Researcher: The target is a bacterial RsbRD N-terminal domain-containing protein, of the RsbT co-antagonist type: MAAKKSASAAIPPKERERFEECVAGIRSFLELWTQFYWAFRHAFLGEPVTSQSEYQFLQMKSEVARRHQFLFEQLGDLYINGGLLTDLLRMIVNLEKVSKTQKDNYHKIEKFWHMVFLNLQDTLISIQFRLDQEDKQ

The starting binder is a nanobody, numbered sequentially along its chain: EVQLVESGGGLVQPGGSLRLSCTASGMITDLNIMGWYRQAPGNQRELAATITFGGGTGYADSVKGRFTISRDKNTVYLQMNSLKPEDTAVYYCHLWLIDGRGRSKDYWGQGTQVTVSS

The predicted pose of the binder on its target:
Amino acid sequence: MAAKKSASAAIPPKERERFEECVAGIRSFLELWTQFYWAFRHAFLGEPVTSQSEYQFLQMKSEVARRHQFLFEQLGDLYINGGLLTDLLRMIVNLEKVSKTQKDNYHKIEKFWHMVFLNLQDTLISIQFRLDQEDKQ
Amino acid sequence: EVQLVESGGGLVQPGGSLRLSCTASGMITDLNIMGWYRQAPGNQRELAATITFGGGTGYADSVKGRFTISRDKNTVYLQMNSLKPEDTAVYYCHLWLIDGRGRSKDYWGQGTQVTVSS
Repeated sequence: MAAKKSASAAIPPKERERFEECVAGIRSFLELWTQFYWAFRHAFLGEPVTSQSEYQFLQMKSEVARRHQFLFEQLGDLYINGGLLTDLLRMIVNLEKVSKTQKDNYHKIEKFWHMVFLNLQDTLISIQFRLDQEDKQ
Repeated sequence: EVQLVESGGGLVQPGGSLRLSCTASGMITDLNIMGWYRQAPGNQRELAATITFGGGTGYADSVKGRFTISRDKNTVYLQMNSLKPEDTAVYYCHLWLIDGRGRSKDYWGQGTQVTVSS
């Protein structure tokens, strides 16, 4: 039984390619998100913060923000938890501030990071099932 | 090296039940998604059910309401109820894992046959 506008709740062919890009993009974004975690965790654990490491970290933050915006634009309401990621980026100003963060505040940062991670995973599997359903039709 | 060990397949009559299990061993971080794909003869492999580390689940429409995926850490289970002949397929355990350096890889089990036939 197909609900249509087009076929049977299926994703139209052009939109299918867009969702395939989003699946690959979310998988790549989860990799970057994990690298982002280790960068600020190493600073919290005492790895020296230099001008070079700050510059590289801020470039990584900018890339995180760009990938977040891309997913929001492509997926709209299907993109779970867009606001939480923005809140986290405001909490993580730079490596110097993370390195001086009190333990309780750092745990809050890690909690938000994990919530964003899980919501990205949920978004990924939601989009994957929409694509696989279309393959059957 | 990550390894997936599957069990629980077999022959069952229509309307019957089977429970599949799959354990991932080796260097397994919490940064993973597990699930089952299935492949019937002459068809492409399809995603049947998936579960995130945090317990979020997804199901193909063809199995929703009949299959239940669950996990206990690195072991994932698929309870298959009200089985139909069209569920006959090789079922593959799947793991998508992000390692400690932020790189990901897909791992696949060897597959276990599920046959629903009178």

Where do they meet?

Modeller: On the target's helices. The binder's CDR3 lies against target R27, L30, E31, T34 and L124, and CDR1 reaches F117 and Q121. CDR2 and the framework cover I125 and F129, with charged K136 nearby. All structures and effects on binding here are computed, not measured.

Researcher: Does N32->T with G58->A improve recognition of the target?

Modeller: No, predicted recognition is far worse. Binder N32 in CDR1 makes a backbone hydrogen bond to target Q121, and G58 in CDR2 grazes I125 and F129. The mutant has no reliable pose, and either change could be responsible.

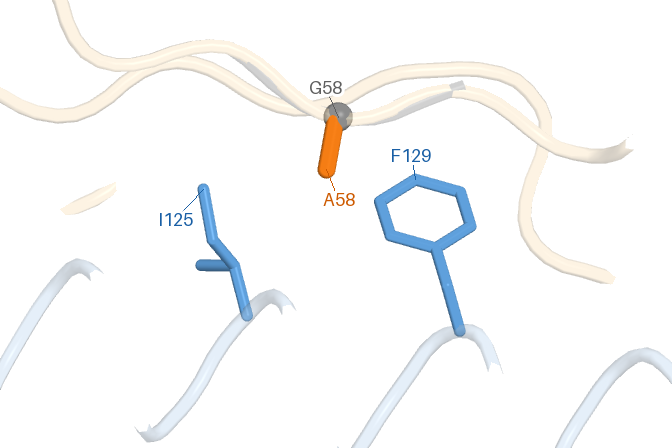
G58->A laid onto the earlier design's pose near target I125 and F129, with the old side chain gray, the new one orange and target residues blue. Each close-up shows one of several predicted models, with close polar atoms joined by dashes; the description keeps to bonds found in a majority of the models.

Researcher: Evaluate the effect of G100->M on affinity.

Modeller: Predicted affinity increases. Glycine at this CDR3 position only brushes target W38. Methionine rests against it and adds a backbone hydrogen bond, and a flexible, nonpolar side chain plausibly suits that aromatic ring. Elsewhere, binder L31 gains target W113, while binder E46 comes near the like-charged target D132. This becomes the best design so far.

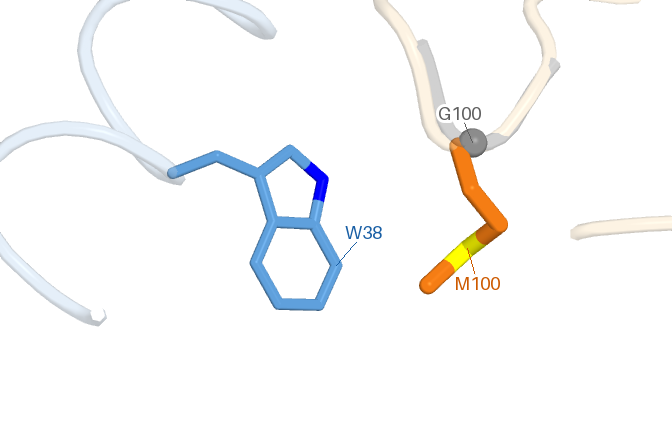
G100->M beside target W38.

Researcher: Quick question: do I33->P and D106->L make it bind better?

Modeller: No, it is predicted to bind far worse, with no dependable pose. Binder I33 in CDR1 leans on target Q121, and D106 in CDR3 forms a salt bridge with target R27. Proline restricts the backbone and leucine cannot pair with a charge, so both are suspects.

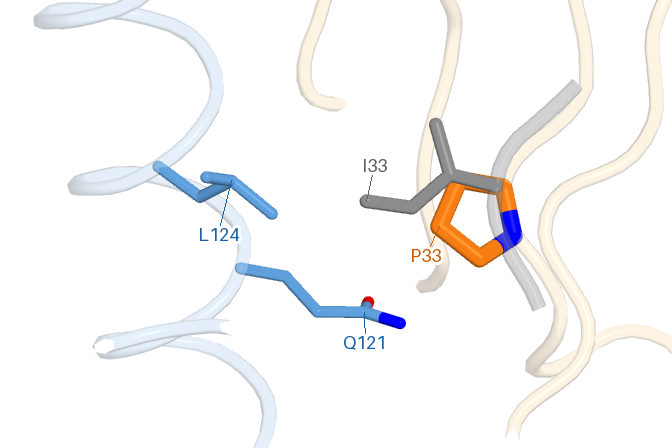
I33->P laid onto the earlier design's pose near target Q121 and L124.

Researcher: Judge the W96->Y mutant: does binding drop?

Modeller: Yes, predicted binding drops sharply. Binder W96 in CDR3 covers target R27, L30 and L124, and with tyrosine the model finds no convincing placement. Perhaps the smaller, more polar ring covers that patch less well in this design.

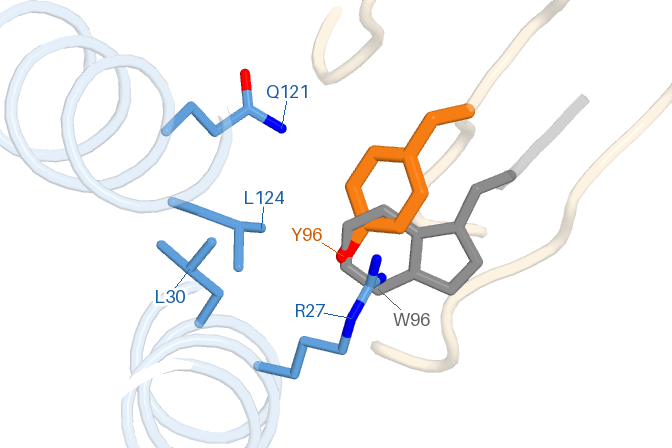
W96->Y with target R27, L30, Q121 and L124.

Researcher: Does G58->F improve recognition?

Modeller: No, computed recognition worsens greatly, and the pose is uncertain. Binder G58 skims target I125 and F129, which look like good partners for phenylalanine, but there may be no room for a rigid ring.

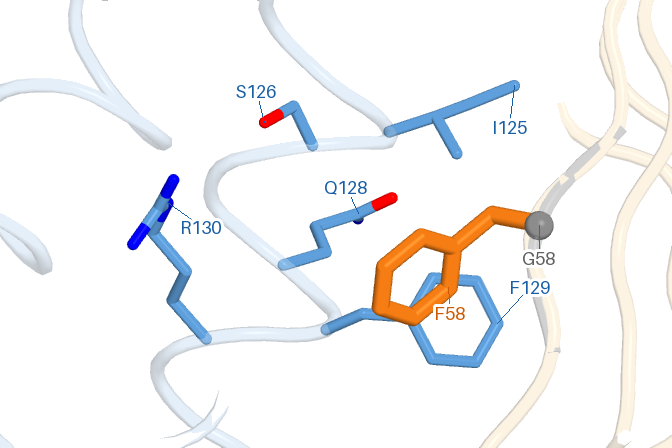
G58->F laid onto the earlier design's pose near target I125, S126, Q128, F129 and R130.

Researcher: What do T50->I and G54->A do to affinity?

Modeller: Expected affinity decreases steeply. Both are in CDR2. Isoleucine keeps threonine's contacts with target I125 and F129, and alanine settles against target L118, which glycine hardly reaches. The contacts do not explain the loss.

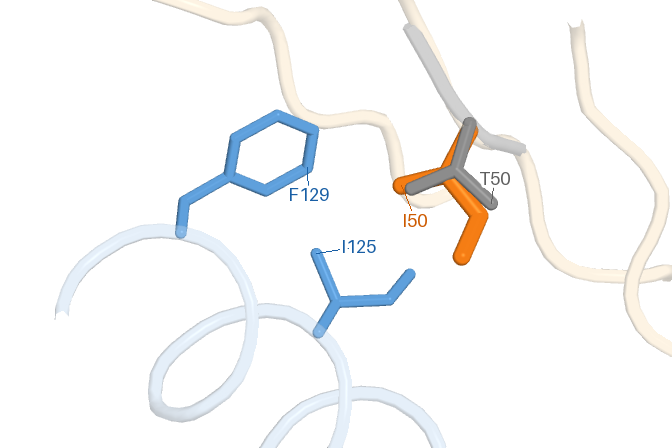
T50->I beside target I125 and F129.

Researcher: Does G58->R make it bind better?

Modeller: No, modelled binding is worse. Arginine presses against target I125, S126 and F129, far more closely than glycine. However, binder T52 loses I125, and binder E46 moves away from target D132. A flexible side chain may fit where phenylalanine does not, but only by shifting its neighbours.

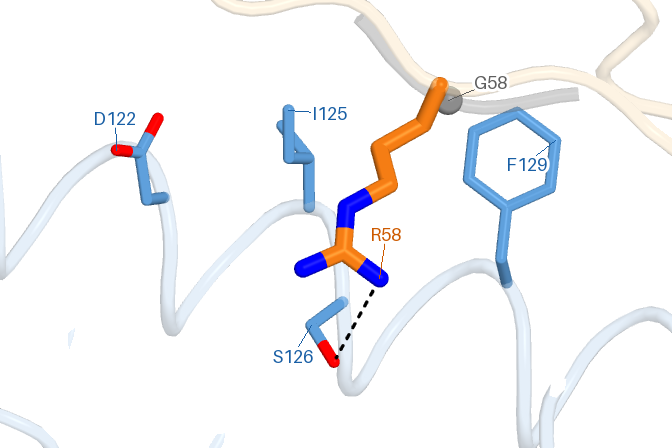
G58->R with target D122, I125, S126 and F129.

Researcher: Judge T57->D: does binding drop?

Modeller: Yes, it is predicted to fall a long way. Binder T57 in CDR2 has only a glancing contact with target I125, and aspartate keeps no consistent contact. So small a difference hardly explains the result, though the charge might disturb the loop.

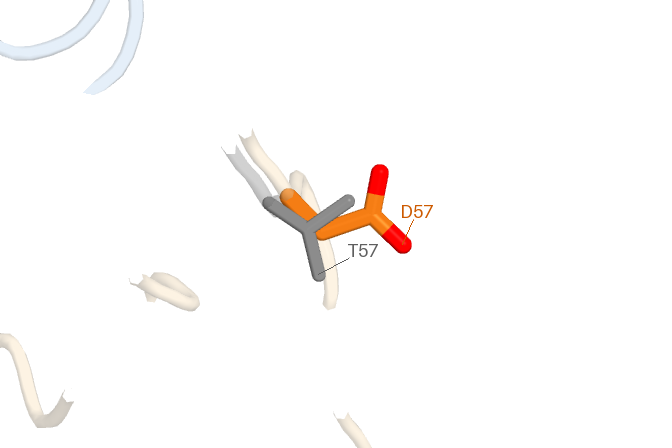
T57->D, with no target residue close enough to be drawn.

Researcher: Does M100->P improve recognition?

Modeller: No, predicted recognition worsens. Proline preserves the binder's backbone hydrogen bond to target W38 but loses methionine's side-chain contact. That suggests the hydrogen bond alone does not account for methionine's advantage in this design.

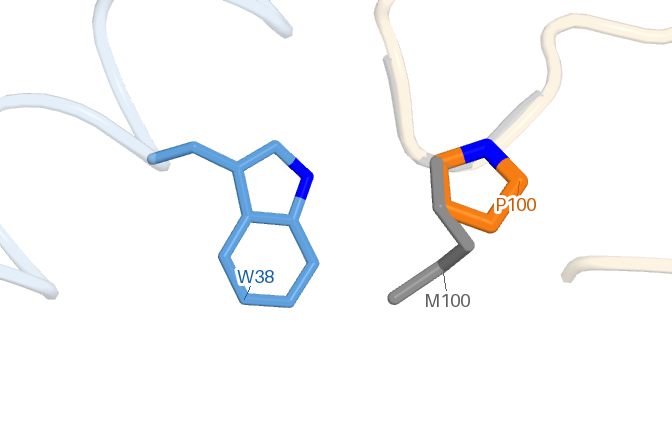
M100->P beside target W38.

Researcher: Evaluate Y59->R together with D106->R.

Modeller: Computed affinity decreases greatly, and no trustworthy pose remains. Binder Y59 in CDR2 just reaches target F129. Replacing binder D106 exchanges the salt-bridge partner of target R27 for another positive charge. Repulsion is plausible, but this mutant cannot separate the changes.

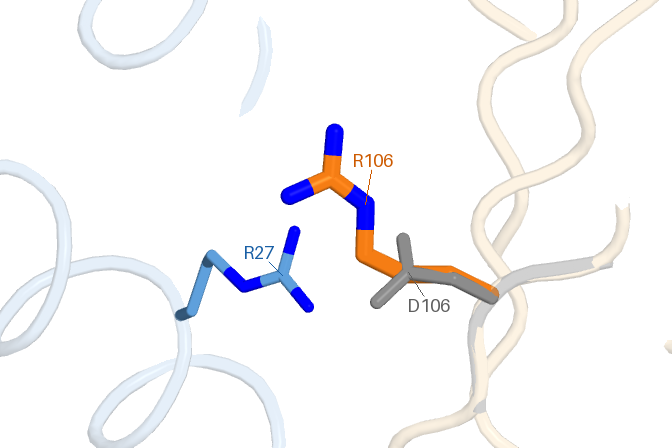
D106->R laid onto the earlier design's pose near target R27.

Researcher: Does W96->H make it bind better?

Modeller: No, it is expected to bind much worse, again without a reliable pose. Histidine is smaller and more polar than tryptophan, and probably makes a poor cover for target L30, L124 and the stem of R27.

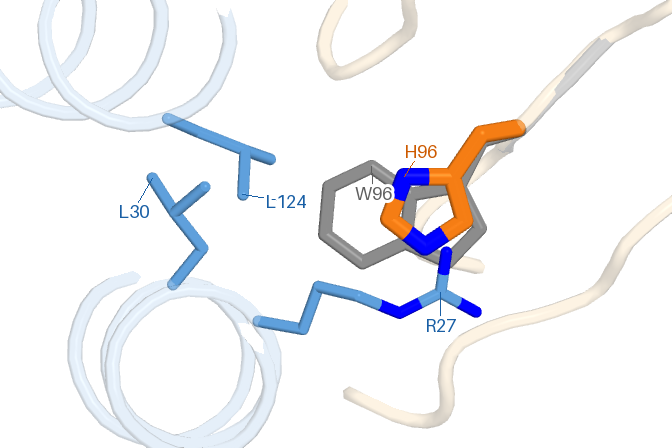
W96->H laid onto the earlier design's pose near target R27, L30 and L124.

Researcher: Judge T50->S with G56->K: does binding drop?

Modeller: No, predicted binding climbs. In CDR2, serine keeps target F129 but gives up threonine's contact with I125. Binder G56 only skirts target D122 and I125, whereas lysine lies against D122, though without a salt bridge. Binder L31 loses target W113. A positive charge near an acid may help, as may less bulk at 50, but neither is isolated. Both changes join M100 in the best design so far.

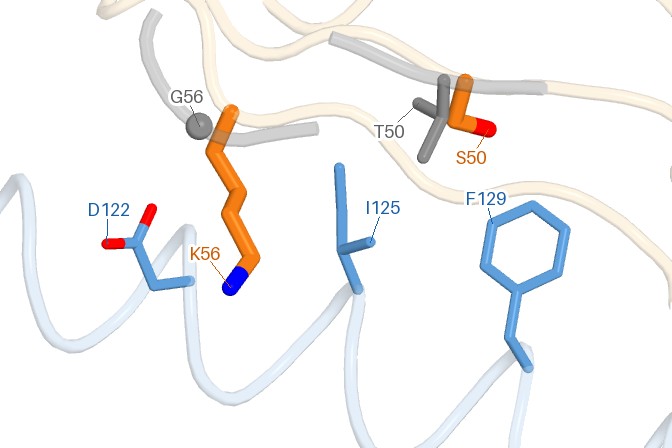
T50->S and G56->K with target D122, I125 and F129.

Researcher: Does I98->G improve recognition?

Modeller: No, modelled recognition is far worse. Binder I98 in CDR3 nestles against target L30 and T34, while glycine holds no lasting contact. Removing the side chain probably leaves a nonpolar gap and may loosen the loop.

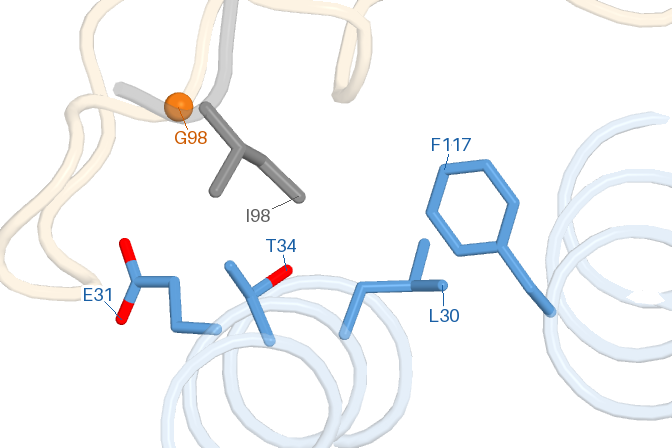
I98->G with target L30, E31, T34 and F117.

Researcher: Evaluate the effect of D106->Q on affinity.

Modeller: Predicted affinity decreases sharply, and the binder has no settled pose. Glutamine can form hydrogen bonds but lacks the charge for a salt bridge with target R27. This change comes alone, so it is the clearest sign that the aspartate matters, probably through its charge.

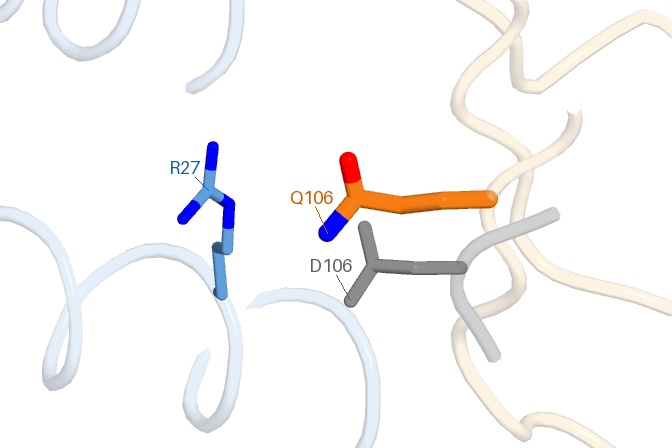
D106->Q laid onto the earlier design's pose near target R27.

Researcher: Do G54->Y and K56->A make it bind better?

Modeller: No, computed binding is much worse. In CDR2, tyrosine makes firm contact with target L118, which glycine only brushes. Alanine trades lysine's contact with target D122 for faint ones with D122 and I125. Both mutants replacing binder G54 fare badly, hinting that the loop needs glycine's flexibility, but each carries a second change.

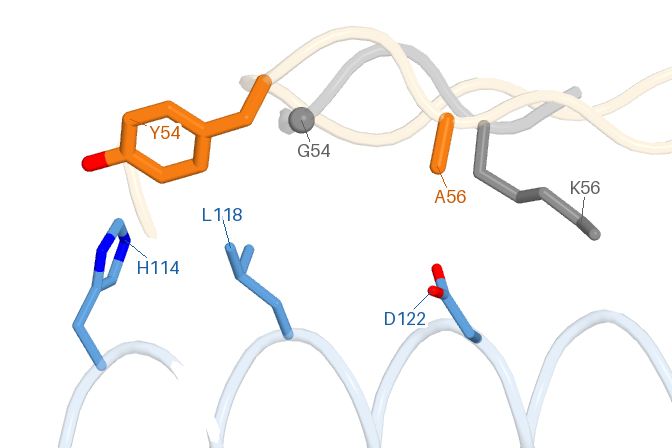
G54->Y and K56->A with target H114, L118 and D122.

Researcher: Judge K56->S: does binding drop?

Modeller: No, predicted binding holds about steady. Serine hydrogen-bonds to target D122 where lysine lies against it, and binder M100 loses its side-chain contact with target W38. A positive charge thus seems unnecessary at 56. The best design so far keeps lysine.

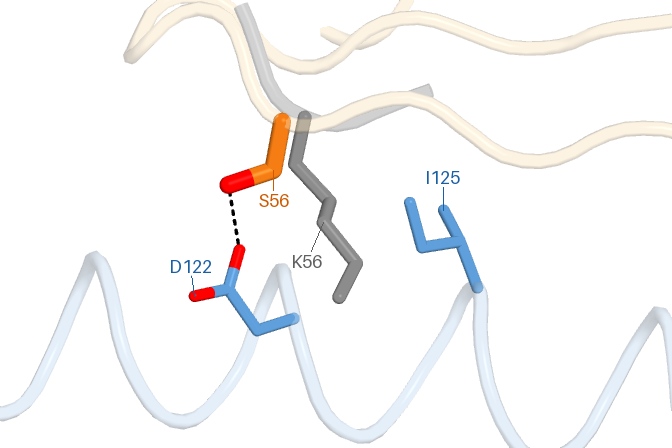
K56->S with target D122 and I125.

Researcher: Does W96->Y improve recognition in the design that now has S50 and K56?

Modeller: Yes, predicted recognition improves, and the change is kept. Tyrosine touches target R27, L30 and L124, just as tryptophan does. The differences lie elsewhere: binder L31 leaves target T34, gains W113 and H114, and forms a backbone hydrogen bond to Q121, while binder N32 loses its own. Binder M100 no longer rests on target W38.

The same change is far worse in the predictions with T50 and G56, so its effect appears to depend on CDR2. The binder may seat itself differently, but the contacts at 96 do not explain the reversal.

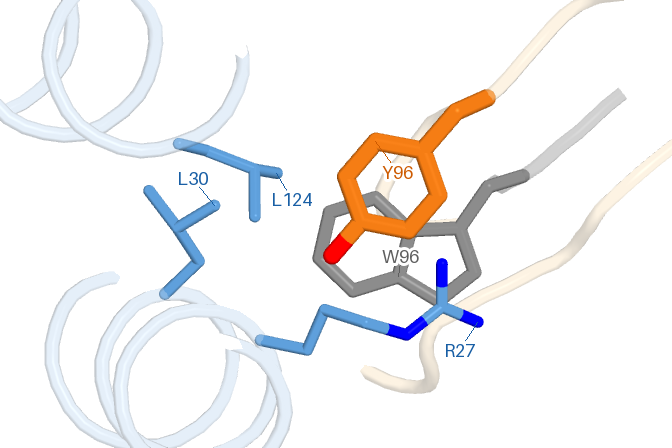
W96->Y with target R27, L30 and L124.

Researcher: Which design is best overall?

Modeller: The one combining T50->S, G56->K, W96->Y and G100->M, which has a confidently modelled interface and is predicted to bind far better than the start: EVQLVESGGGLVQPGGSLRLSCTASGMITDLNIMGWYRQAPGNQRELAASITFGGKTGYADSVKGRFTISRDKNTVYLQMNSLKPEDTAVYYCHLYLIDMRGRSKDYWGQGTQVTVSS

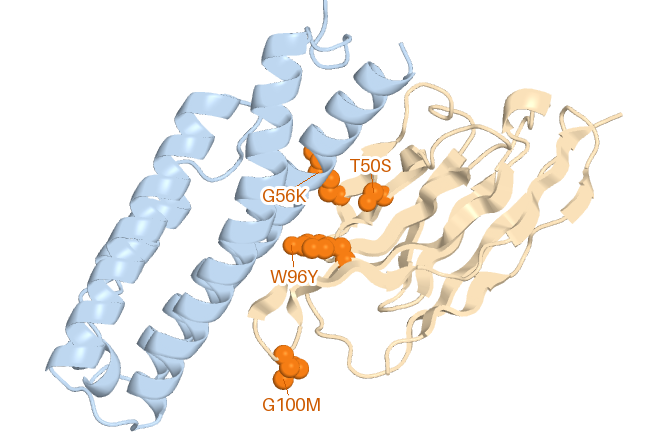
The whole final complex, with the target pale blue, the binder pale orange and side chains that differ from the start as orange spheres.

Researcher: What does this target want from a binder?

Modeller: In CDR3, the predictions favor aspartate at 106 to pair with target R27, and a nonpolar side chain such as I98 against target L30, T34 and F117. Position 96 suits a large aromatic over target R27, L30 and L124, with the choice of tyrosine or tryptophan depending on the rest of the binder. Methionine is favored over glycine or proline at 100, although its contact with target W38 does not persist in the final model.

In CDR2, they favor serine at 50, which reaches both target I125 and F129 in the final model, together with lysine or serine at 56 facing target D122. Binder L31, I33, L47, T52 and F53 cover the target from W113 to D132. Binder S104 hydrogen-bonds to target E31, and binder E46 pairs with target K136. None of these supporting positions is changed alone, so their preferences remain open.

The predictions argue against removing the charge at binder 106, stripping the side chain from 98, or placing histidine at 96 or aspartate at 57. They favor leaving glycine at 58 and, less certainly, at 54, since added bulk there can create contacts while predicted binding still falls.